The target is a bacterial anti-sigma factor antagonist. Its site combines helical surface, neighbouring strands and connecting loops, with a mix of hydrophobic and charged side chains. The binder is an antibody Fv. All structures and binding effects described here are model predictions, not experimental findings.

Target sequence: MNLEIHRSTKEENVFLDLIGDLDMAGAPILRQAIAQEVSQGNIFIVLNFSAVHFIDSSGLGSIIGGLRRVRSNHGDLFLIGVDVELKKIFRLCELDKIFNIDATYETFSG

Starting design: VH: QITLKESGPTLVKPTQTLTLTCTFSGFSLANRSVSVSWIRQPPGKALEWLALIYRKIIKFNNPSLKSRLTVTKDTSKNQVVLTMTNMDPVDTATYYCARGGPSFSLDYWGQGTLVTVSS VL: DIQMTQSPSSLSTSVGDRVTITCRASQGVFWALAWYQQKPGKAPKLLIYEADNLQSGVASRFSGSGSGTDFTFTISSLQPEDVATYFCQQISYKSRTFGQGTKLEIK

A model of the two together, with the target as the first chain:
Amino acid sequence: MNLEIHRSTKEENVFLDLIGDLDMAGAPILRQAIAQEVSQGNIFIVLNFSAVHFIDSSGLGSIIGGLRRVRSNHGDLFLIGVDVELKKIFRLCELDKIFNIDATYETFSG
Amino acid sequence: QITLKESGPTLVKPTQTLTLTCTFSGFSLANRSVSVSWIRQPPGKALEWLALIYRKIIKFNNPSLKSRLTVTKDTSKNQVVLTMTNMDPVDTATYYCARGGPSFSLDYWGQGTLVTVSS
Amino acid sequence: DIQMTQSPSSLSTSVGDRVTITCRASQGVFWALAWYQQKPGKAPKLLIYEADNLQSGVASRFSGSGSGTDFTFTISSLQPEDVATYFCQQISYKSRTFGQGTKLEIK
Repeated sequence: MNLEIHRSTKEENVFLDLIGDLDMAGAPILRQAIAQEVSQGNIFIVLNFSAVHFIDSSGLGSIIGGLRRVRSNHGDLFLIGVDVELKKIFRLCELDKIFNIDATYETFSG
Repeated sequence: QITLKESGPTLVKPTQTLTLTCTFSGFSLANRSVSVSWIRQPPGKALEWLALIYRKIIKFNNPSLKSRLTVTKDTSKNQVVLTMTNMDPVDTATYYCARGGPSFSLDYWGQGTLVTVSS
Repeated sequence: DIQMTQSPSSLSTSVGDRVTITCRASQGVFWALAWYQQKPGKAPKLLIYEADNLQSGVASRFSGSGSGTDFTFTISSLQPEDVATYFCQQISYKSRTFGQGTKLEIK
């Protein structure tokens, strides 16, 4: 399933709801979406993984590269909706060392 | 000009609670781009990160000290407060507050305040 | 928790020499590493963030490199004012461990 991204804003955060696979085809789509937000001055970005059920090394690379891009621009990148199976993959790849993989919508209240 | 200044007692007795305040000028704590950390350095020893407060509700404490530390933020006063319970002579150190800029690197530091814990 | 092993613990060298300090993380931290300079009686000063980015206002003789677990800090040509202790810091999500420090002196 090709990656679709549904954009919304709440309390000065941009939410990117990811739908589909974060693989070789999806990774460039996510990378471009983050780059576009940053170029428009939107540097606080939340990625919603609730509708993502497959991720490979290309997908992981796009998330890691996205974090660096936003942080280099004085912002931050957050993850929500990461299910149990994705958490296992993220822990194996040490992504939990640089992201909170247990965050929820309430983490961004305020 | 961005400055941070630590204030609080310089002498504390064992078992007492230490309260330190960091006062910021030249930027606002309401700015979502910044975090605030507390760091300590025993005389002649390495730096030890204590705690972090970021945005409204994101707080992390050094796991070796976790239950002893509380960090709060008051944006109206532009202050961050560290509370550390059950002080012991091994906690004698210079205490710093620092601002986390890009990637949470500590780009501005206070001058530090030496806290001595002795009977 | 992620341990940072910094080496050497001390170094004595001459003005104009190239200085290399290394830092190794017990677990991968990608690029999330900073380098600080601390002079006696002073607060640390940020030099390098995200492993290889020079902080604004910092002299270009300072540089950093590496990713994952192995990081290097370099002074291309040592100046007298560079006498200080240098610390690395890993910046993982939940902890911010510092290296033990490297004391740099001039012969």

Numbering runs sequentially along each chain and follows no antibody scheme. Binder residues are marked heavy or light. At the start, the heavy chain faces the target's strands and loops around Phe44, His74 and Asp76, while the light chain covers the helical surface around Ile64, Arg68 and Ile98.

Predicted affinity for the target drops after the first trial's mutation, heavy S103Y. In CDR-H3, heavy Ser103 only grazes the target's Arg71, whereas the tyrosine lies against both Arg71 and Ser72. The ring adds contact, so the contacts alone do not explain the loss. The starting sequence remains the working design.

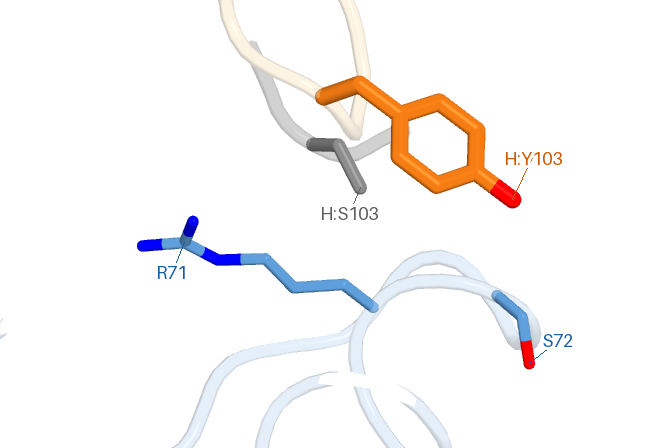
Heavy S103Y beside target Arg71 and Ser72, with the old side chain in gray, the new one in orange and the target's residues in blue. Only one of the repeated predictions is pictured each time, with dashes for its possible hydrogen bonds; the description keeps to bonds found in a majority of the models.

Carrying light W31D, the binder is predicted to be severely impaired relative to the working design. Light Trp31, in CDR-L1, rests against the target's helical Ile64, Leu67 and Arg68. With aspartate there, the complex cannot be modelled reliably. A short, charged side chain is probably a poor substitute for an indole covering hydrophobic surface, even with an arginine nearby.

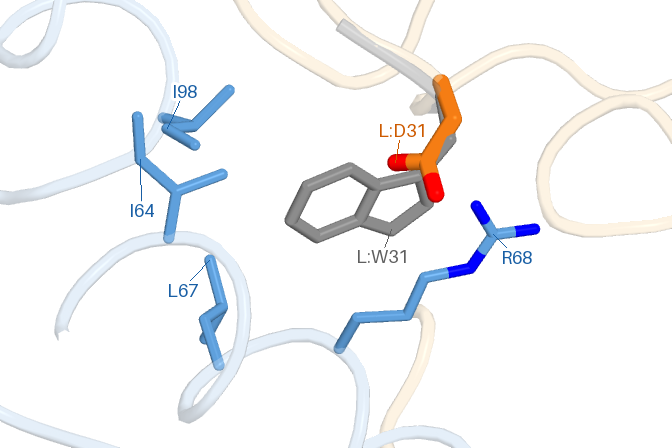
Light W31D laid onto the earlier design's pose, with target Ile64, Leu67, Arg68 and Ile98.

As for light W31Q, the binder ends up with far worse predicted binding. Again no dependable placement emerges, so there are no new contacts to read. Glutamine is neutral, which suggests that losing the ring against target Ile64, Leu67 and Arg68 is costly even without an added charge. The tryptophan stays.

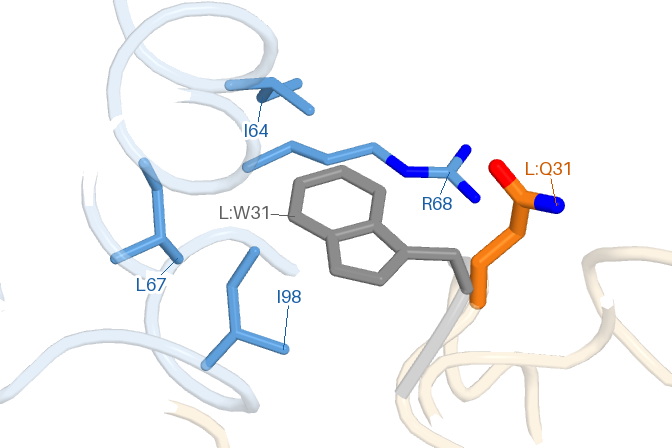
Light W31Q superimposed on the earlier design's pose, near target Ile64, Leu67, Arg68 and Ile98.

Computed affinity improves after heavy F60Y, and the mutation enters the working design. Neither ring at this CDR-H2 position holds a steady target contact at this stage. Elsewhere, heavy Ser103 gains a hydrogen bond to the backbone of target Arg71, light Tyr93 settles against target Lys97, and light Gln27 switches its hydrogen bond from Lys97 to target Glu94. Light Gly28 and Phe30 lose their contacts with Glu94. How the added hydroxyl produces the gain is not clear from these shifts.

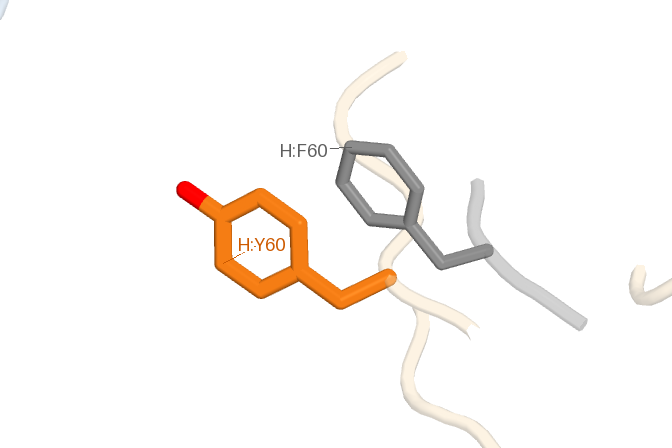
Heavy F60Y, with no target residue close enough to be drawn.

With light E50Y, the binder's modelled binding falls far below that of the working design. Light Glu50, in CDR-L2, makes only glancing contact with target Arg71 and Ser72. The tyrosine leans on Arg71, but heavy Ser103 loses its bond to that residue's backbone, and light Lys94 loses both its packing with target Ile98 and its bond to the Phe99 backbone. The bulkier ring may displace the binder, and removing an acid near the target's arginines may also hurt.

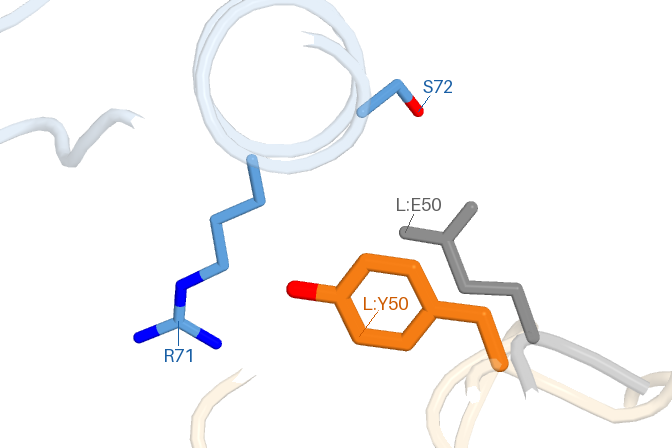
Light E50Y next to target Arg71 and Ser72.

When light W31Q is tried on the design containing heavy Tyr60, the binder again ends up binding far worse in the prediction. The tryptophan's contacts with target Ile64, Leu67 and Arg68 give way to a complex too uncertain to interpret. The heavy-chain improvement does not make up for the missing indole.

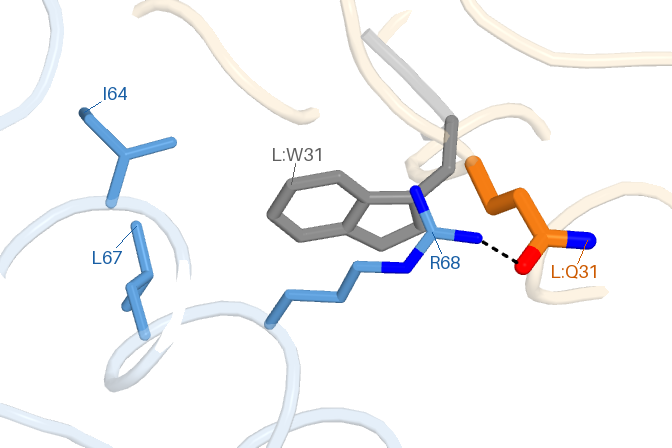
Light W31Q with target Ile64, Leu67 and Arg68.

Affinity is predicted to rise after light S92L, which is carried forward. In CDR-L3, light Ser92 scarcely reaches target Ile98, while leucine nestles against it. Heavy Arg55 also gains contact with target Phe44, and heavy Ser103 now bonds to target Arg71 backbone to backbone. The likely benefit is that a hydrophobic side chain of suitable length replaces a small polar one beside an isoleucine, shielding nonpolar surface from water.

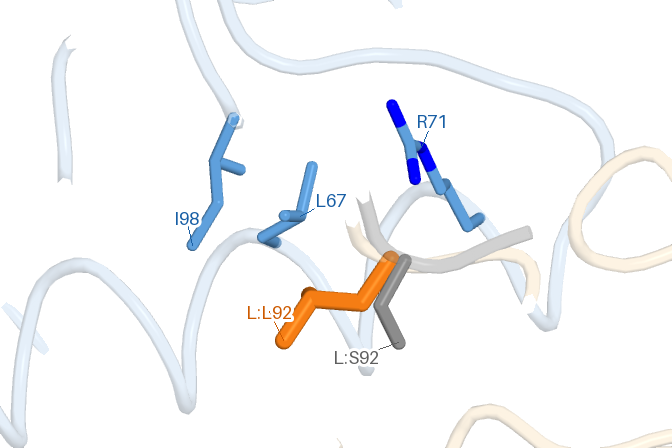
Light S92L among target Leu67, Arg71 and Ile98.

Carrying heavy F104H, the binder is expected to bind less well than the working design. Heavy Phe104, in CDR-H3, sits against target Arg71 and Asp76. Histidine only brushes those residues and Gly75, and heavy Tyr54 loses its hydrogen bond to Asp76. The smaller, more polar ring seems unable to fill the same space, so phenylalanine is retained.

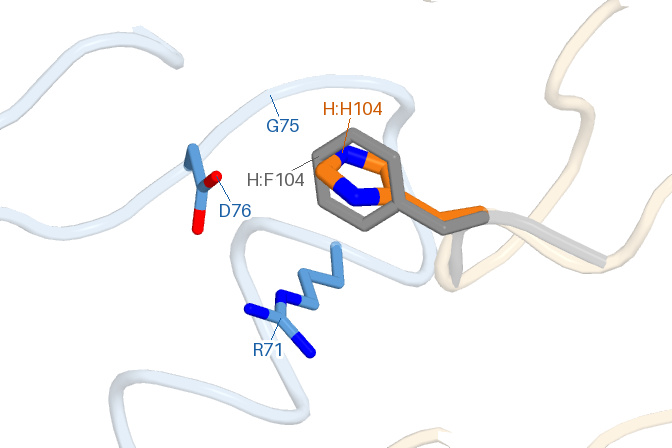
Heavy F104H with target Arg71, Gly75 and Asp76.

As for heavy G101Y, predicted binding ends up about where it was. This CDR-H3 glycine is in marginal contact with target His74, and tyrosine gives real packing against it. The bond from heavy Ser103 to the target's Arg71 backbone changes form but persists. The extra contact brings no clear advantage, and the working design keeps glycine.

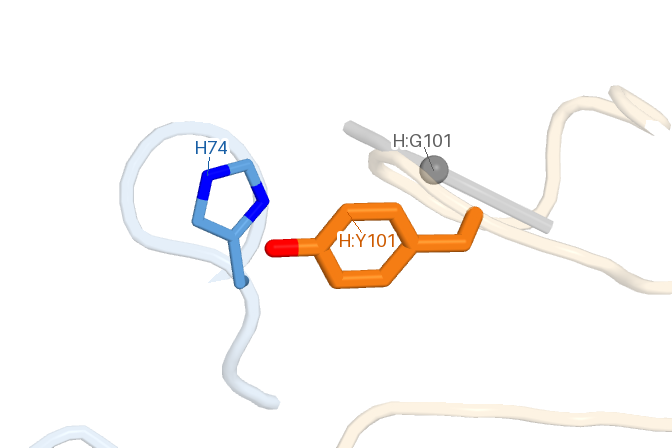
Heavy G101Y beside target His74.

Modelled affinity is essentially unchanged after heavy G101H. Histidine also meets target His74 more fully than glycine does, while neighbouring heavy Pro102 loses its own contact with His74. The position appears to have room for either ring without profiting from it, and this mutation is also left out.

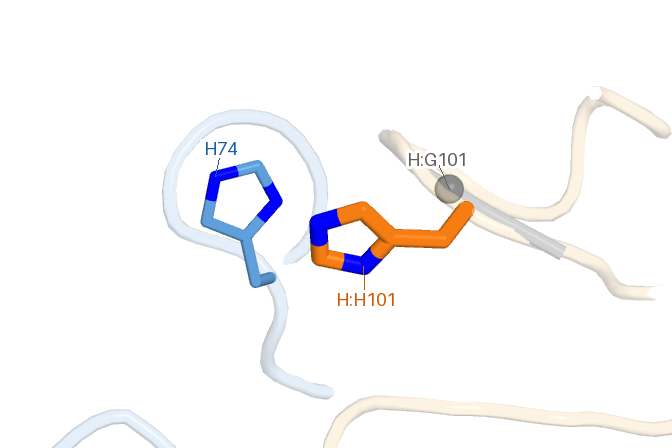
Heavy G101H beside target His74.

With light L92E, the binder is greatly impaired in computed binding compared with the working design. Glutamate gives up the leucine's contact with target Ile98 and forms salt bridges with target Arg68 and Arg71, plus a backbone hydrogen bond to Arg71. Light Phe30 gains contact with Arg68, but heavy Ser103 and Phe104 lose their hold on Arg71, and heavy Ser33 leaves target His74. The new ion pairs apparently cannot repay the lost hydrophobic packing and the disruption of CDR-H3.

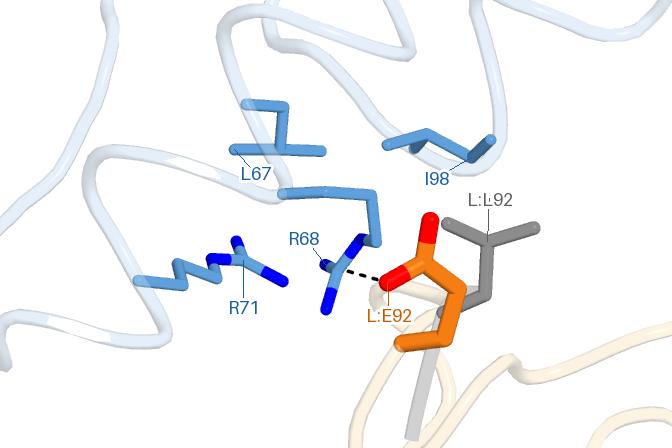
Light L92E among target Leu67, Arg68, Arg71 and Ile98.

In the light W31S trial, the binder ends up with worse predicted binding. Serine keeps no lasting contact where tryptophan covers target Ile64, Leu67 and Arg68. Light Phe30 picks up Arg68 and heavy Ile58 reaches target Phe108, but heavy Ser33, Arg55 and Ser103 lose contacts with target His74, Phe44 and Arg71, respectively. Serine is presumably too small to stand in for the ring.

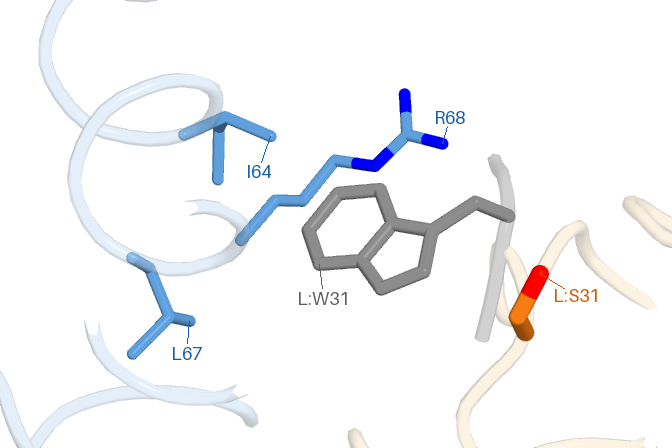
Light W31S with target Ile64, Leu67 and Arg68.

Expected affinity is reduced after light W31Q, now tried alongside light Leu92. Glutamine holds none of the tryptophan's contacts, and light Phe30 again takes up target Arg68. Hydrogen bonds from light Glu50 to target Ser72 and from heavy Ser103 to target Arg71 disappear, as does the packing of heavy Ser33 with target His74. The neighbouring phenylalanine seems at best a partial substitute.

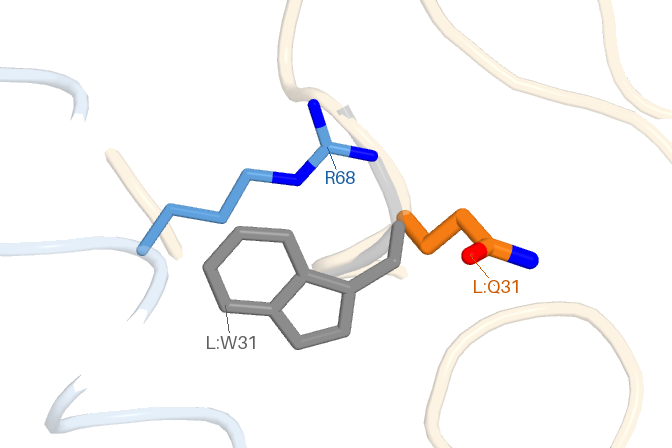
Light W31Q near target Arg68, with the old binder laid onto the new pose.

Carrying heavy R55G, the binder improves on the working design in predicted binding and replaces it. Heavy Arg55, in CDR-H2, hydrogen-bonds to target Asn13 and lies against Phe44, whereas glycine has no stable contact. Heavy Arg32 takes over the bond to Asn13 and stops packing with target Glu12, and light Ile91 loses a backbone bond to target Arg71. Removing a long, flexible cation may relieve crowding or repulsion near heavy Arg32, though the contacts do not establish this.

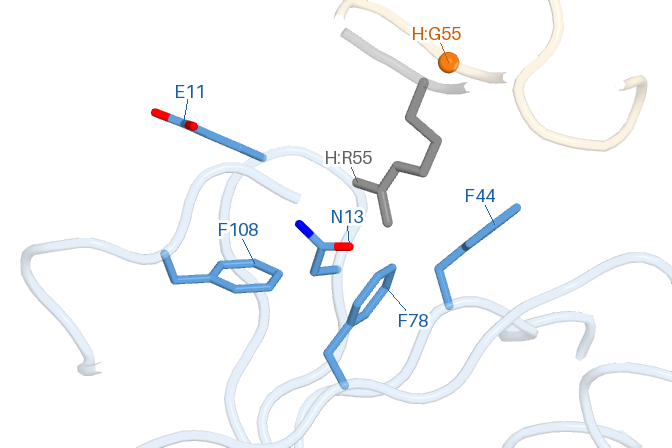
Heavy R55G with target Glu11, Asn13, Phe44, Phe78 and Phe108.

As for light Q27S, the binder is modelled to bind about as well as before. Glutamine and serine at this CDR-L1 position both hydrogen-bond to target Glu94, so the shorter donor appears to do the same job. The working design keeps glutamine.

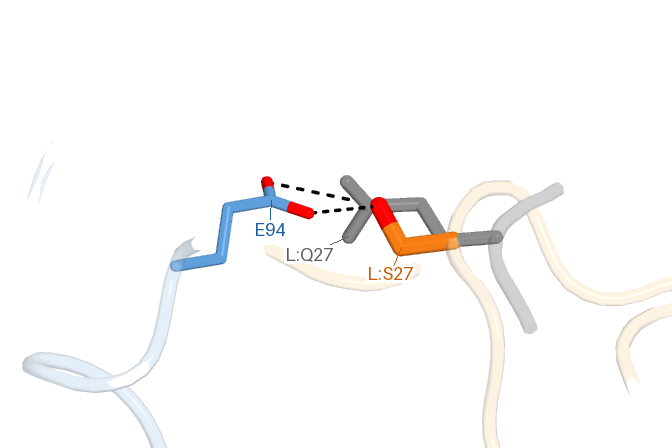
Light Q27S next to target Glu94.

Predicted affinity falls sharply after light L92W. Where leucine contacts target Ile98, tryptophan also spreads onto Ile64 and Leu67. However, light Trp31 loses Leu67, light Gln27 loses its bond to target Glu94, and heavy Pro102 comes away from target Ser72. The new indole probably competes with light Trp31 for the same patch and unsettles the fit, so leucine stays.

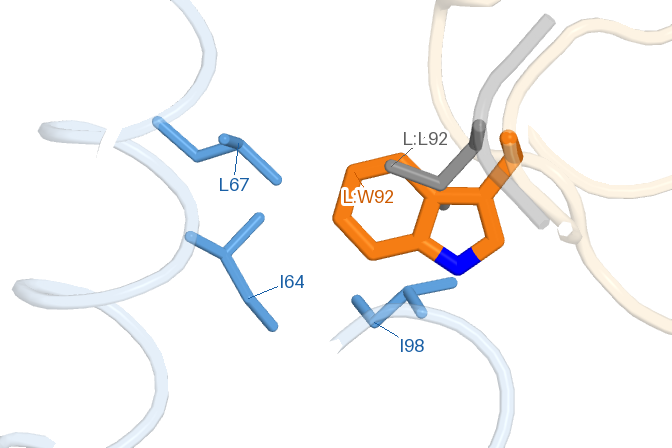
Light L92W among target Ile64, Leu67 and Ile98.

With light W31Q added to the design containing heavy Gly55, the binder is strongly impaired in computed binding. Tryptophan here lies against target Leu67 and Arg68, while glutamine merely skims Arg68. Light Phe30 gains Arg68 and light Ile91 regains its backbone bond to target Arg71, but heavy Pro102 and light Glu50 both lose target Ser72. The preference for the large ring holds in every background tried.

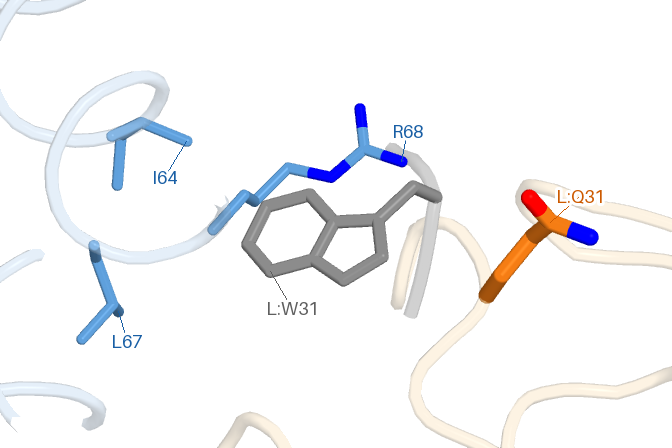
Light W31Q beside target Ile64, Leu67 and Arg68.

As for light K94Y, the binder ends up with much the same predicted binding, and lysine is kept. Both residues at this CDR-L3 position lie along target Lys97, Ile98 and Phe99, pair backbone to backbone with Lys97, and bond to the Phe99 backbone. Tyrosine trades a bond to the backbone of target Asp96 for one to that of Asn100, which looks like an even exchange.

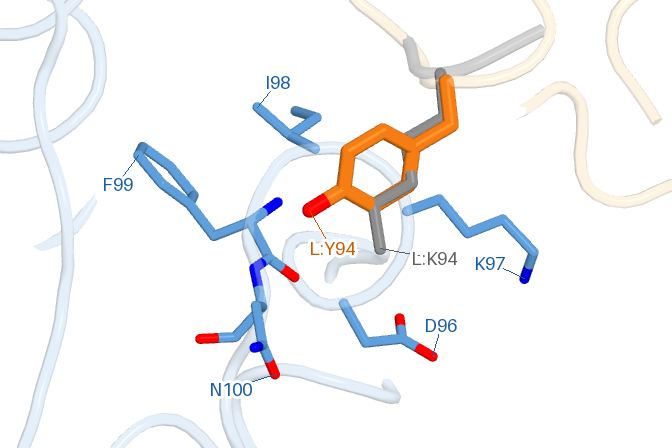
Light K94Y with target Asp96, Lys97, Ile98, Phe99 and Asn100.

The best design overall combines heavy F60Y, light S92L and heavy R55G. It is predicted to bind far better than the start, and its interface is modelled with confidence. In this complex heavy Tyr60 hydrogen-bonds to target Asp76, a possible role for the hydroxyl that is not evident when the mutation first enters.

Final design: VH: QITLKESGPTLVKPTQTLTLTCTFSGFSLANRSVSVSWIRQPPGKALEWLALIYGKIIKYNNPSLKSRLTVTKDTSKNQVVLTMTNMDPVDTATYYCARGGPSFSLDYWGQGTLVTVSS VL: DIQMTQSPSSLSTSVGDRVTITCRASQGVFWALAWYQQKPGKAPKLLIYEADNLQSGVASRFSGSGSGTDFTFTISSLQPEDVATYFCQQILYKSRTFGQGTKLEIK

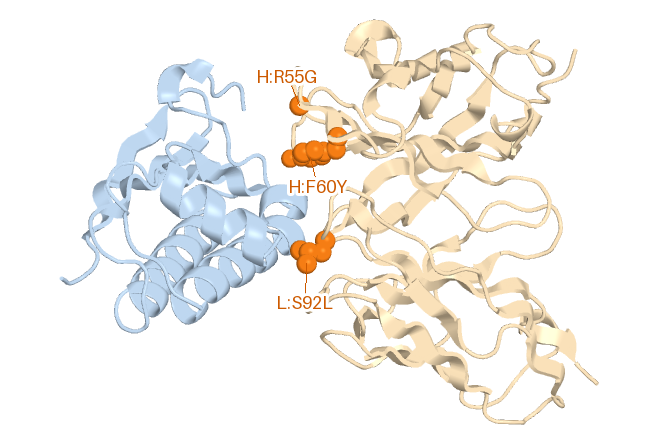
The whole final complex, with the target in pale blue, the binder in pale orange and the side chains that differ from the start as orange spheres.

Against this target, the predictions favor well-fitted hydrophobic cover of its helical surface. That means tryptophan at light 31 against target Leu67 and Arg68, and leucine at light 92 against target Ile98, where serine seems too small, tryptophan too large and glutamate chemically unsuited. Around target Arg71 and Ser72, they favor phenylalanine at heavy 104, a small serine at heavy 103 and glutamate at light 50. Facing the strands, they favor tyrosine at heavy 60, which joins heavy Tyr54 in bonding to target Asp76, and glycine over arginine at heavy 55, leaving target Asn13 to heavy Arg32.

There is latitude at heavy 101, at light 27, where either hydrogen-bond donor tried serves, and at light 94, where lysine and tyrosine both engage the target's backbone. The changes to avoid are smaller polar or acidic residues at light 31, histidine at heavy 104, and bulky rings at light 50, light 92 or heavy 103. An added salt bridge or broader packing is no assurance of better predicted binding, especially when it costs contacts elsewhere in the interface.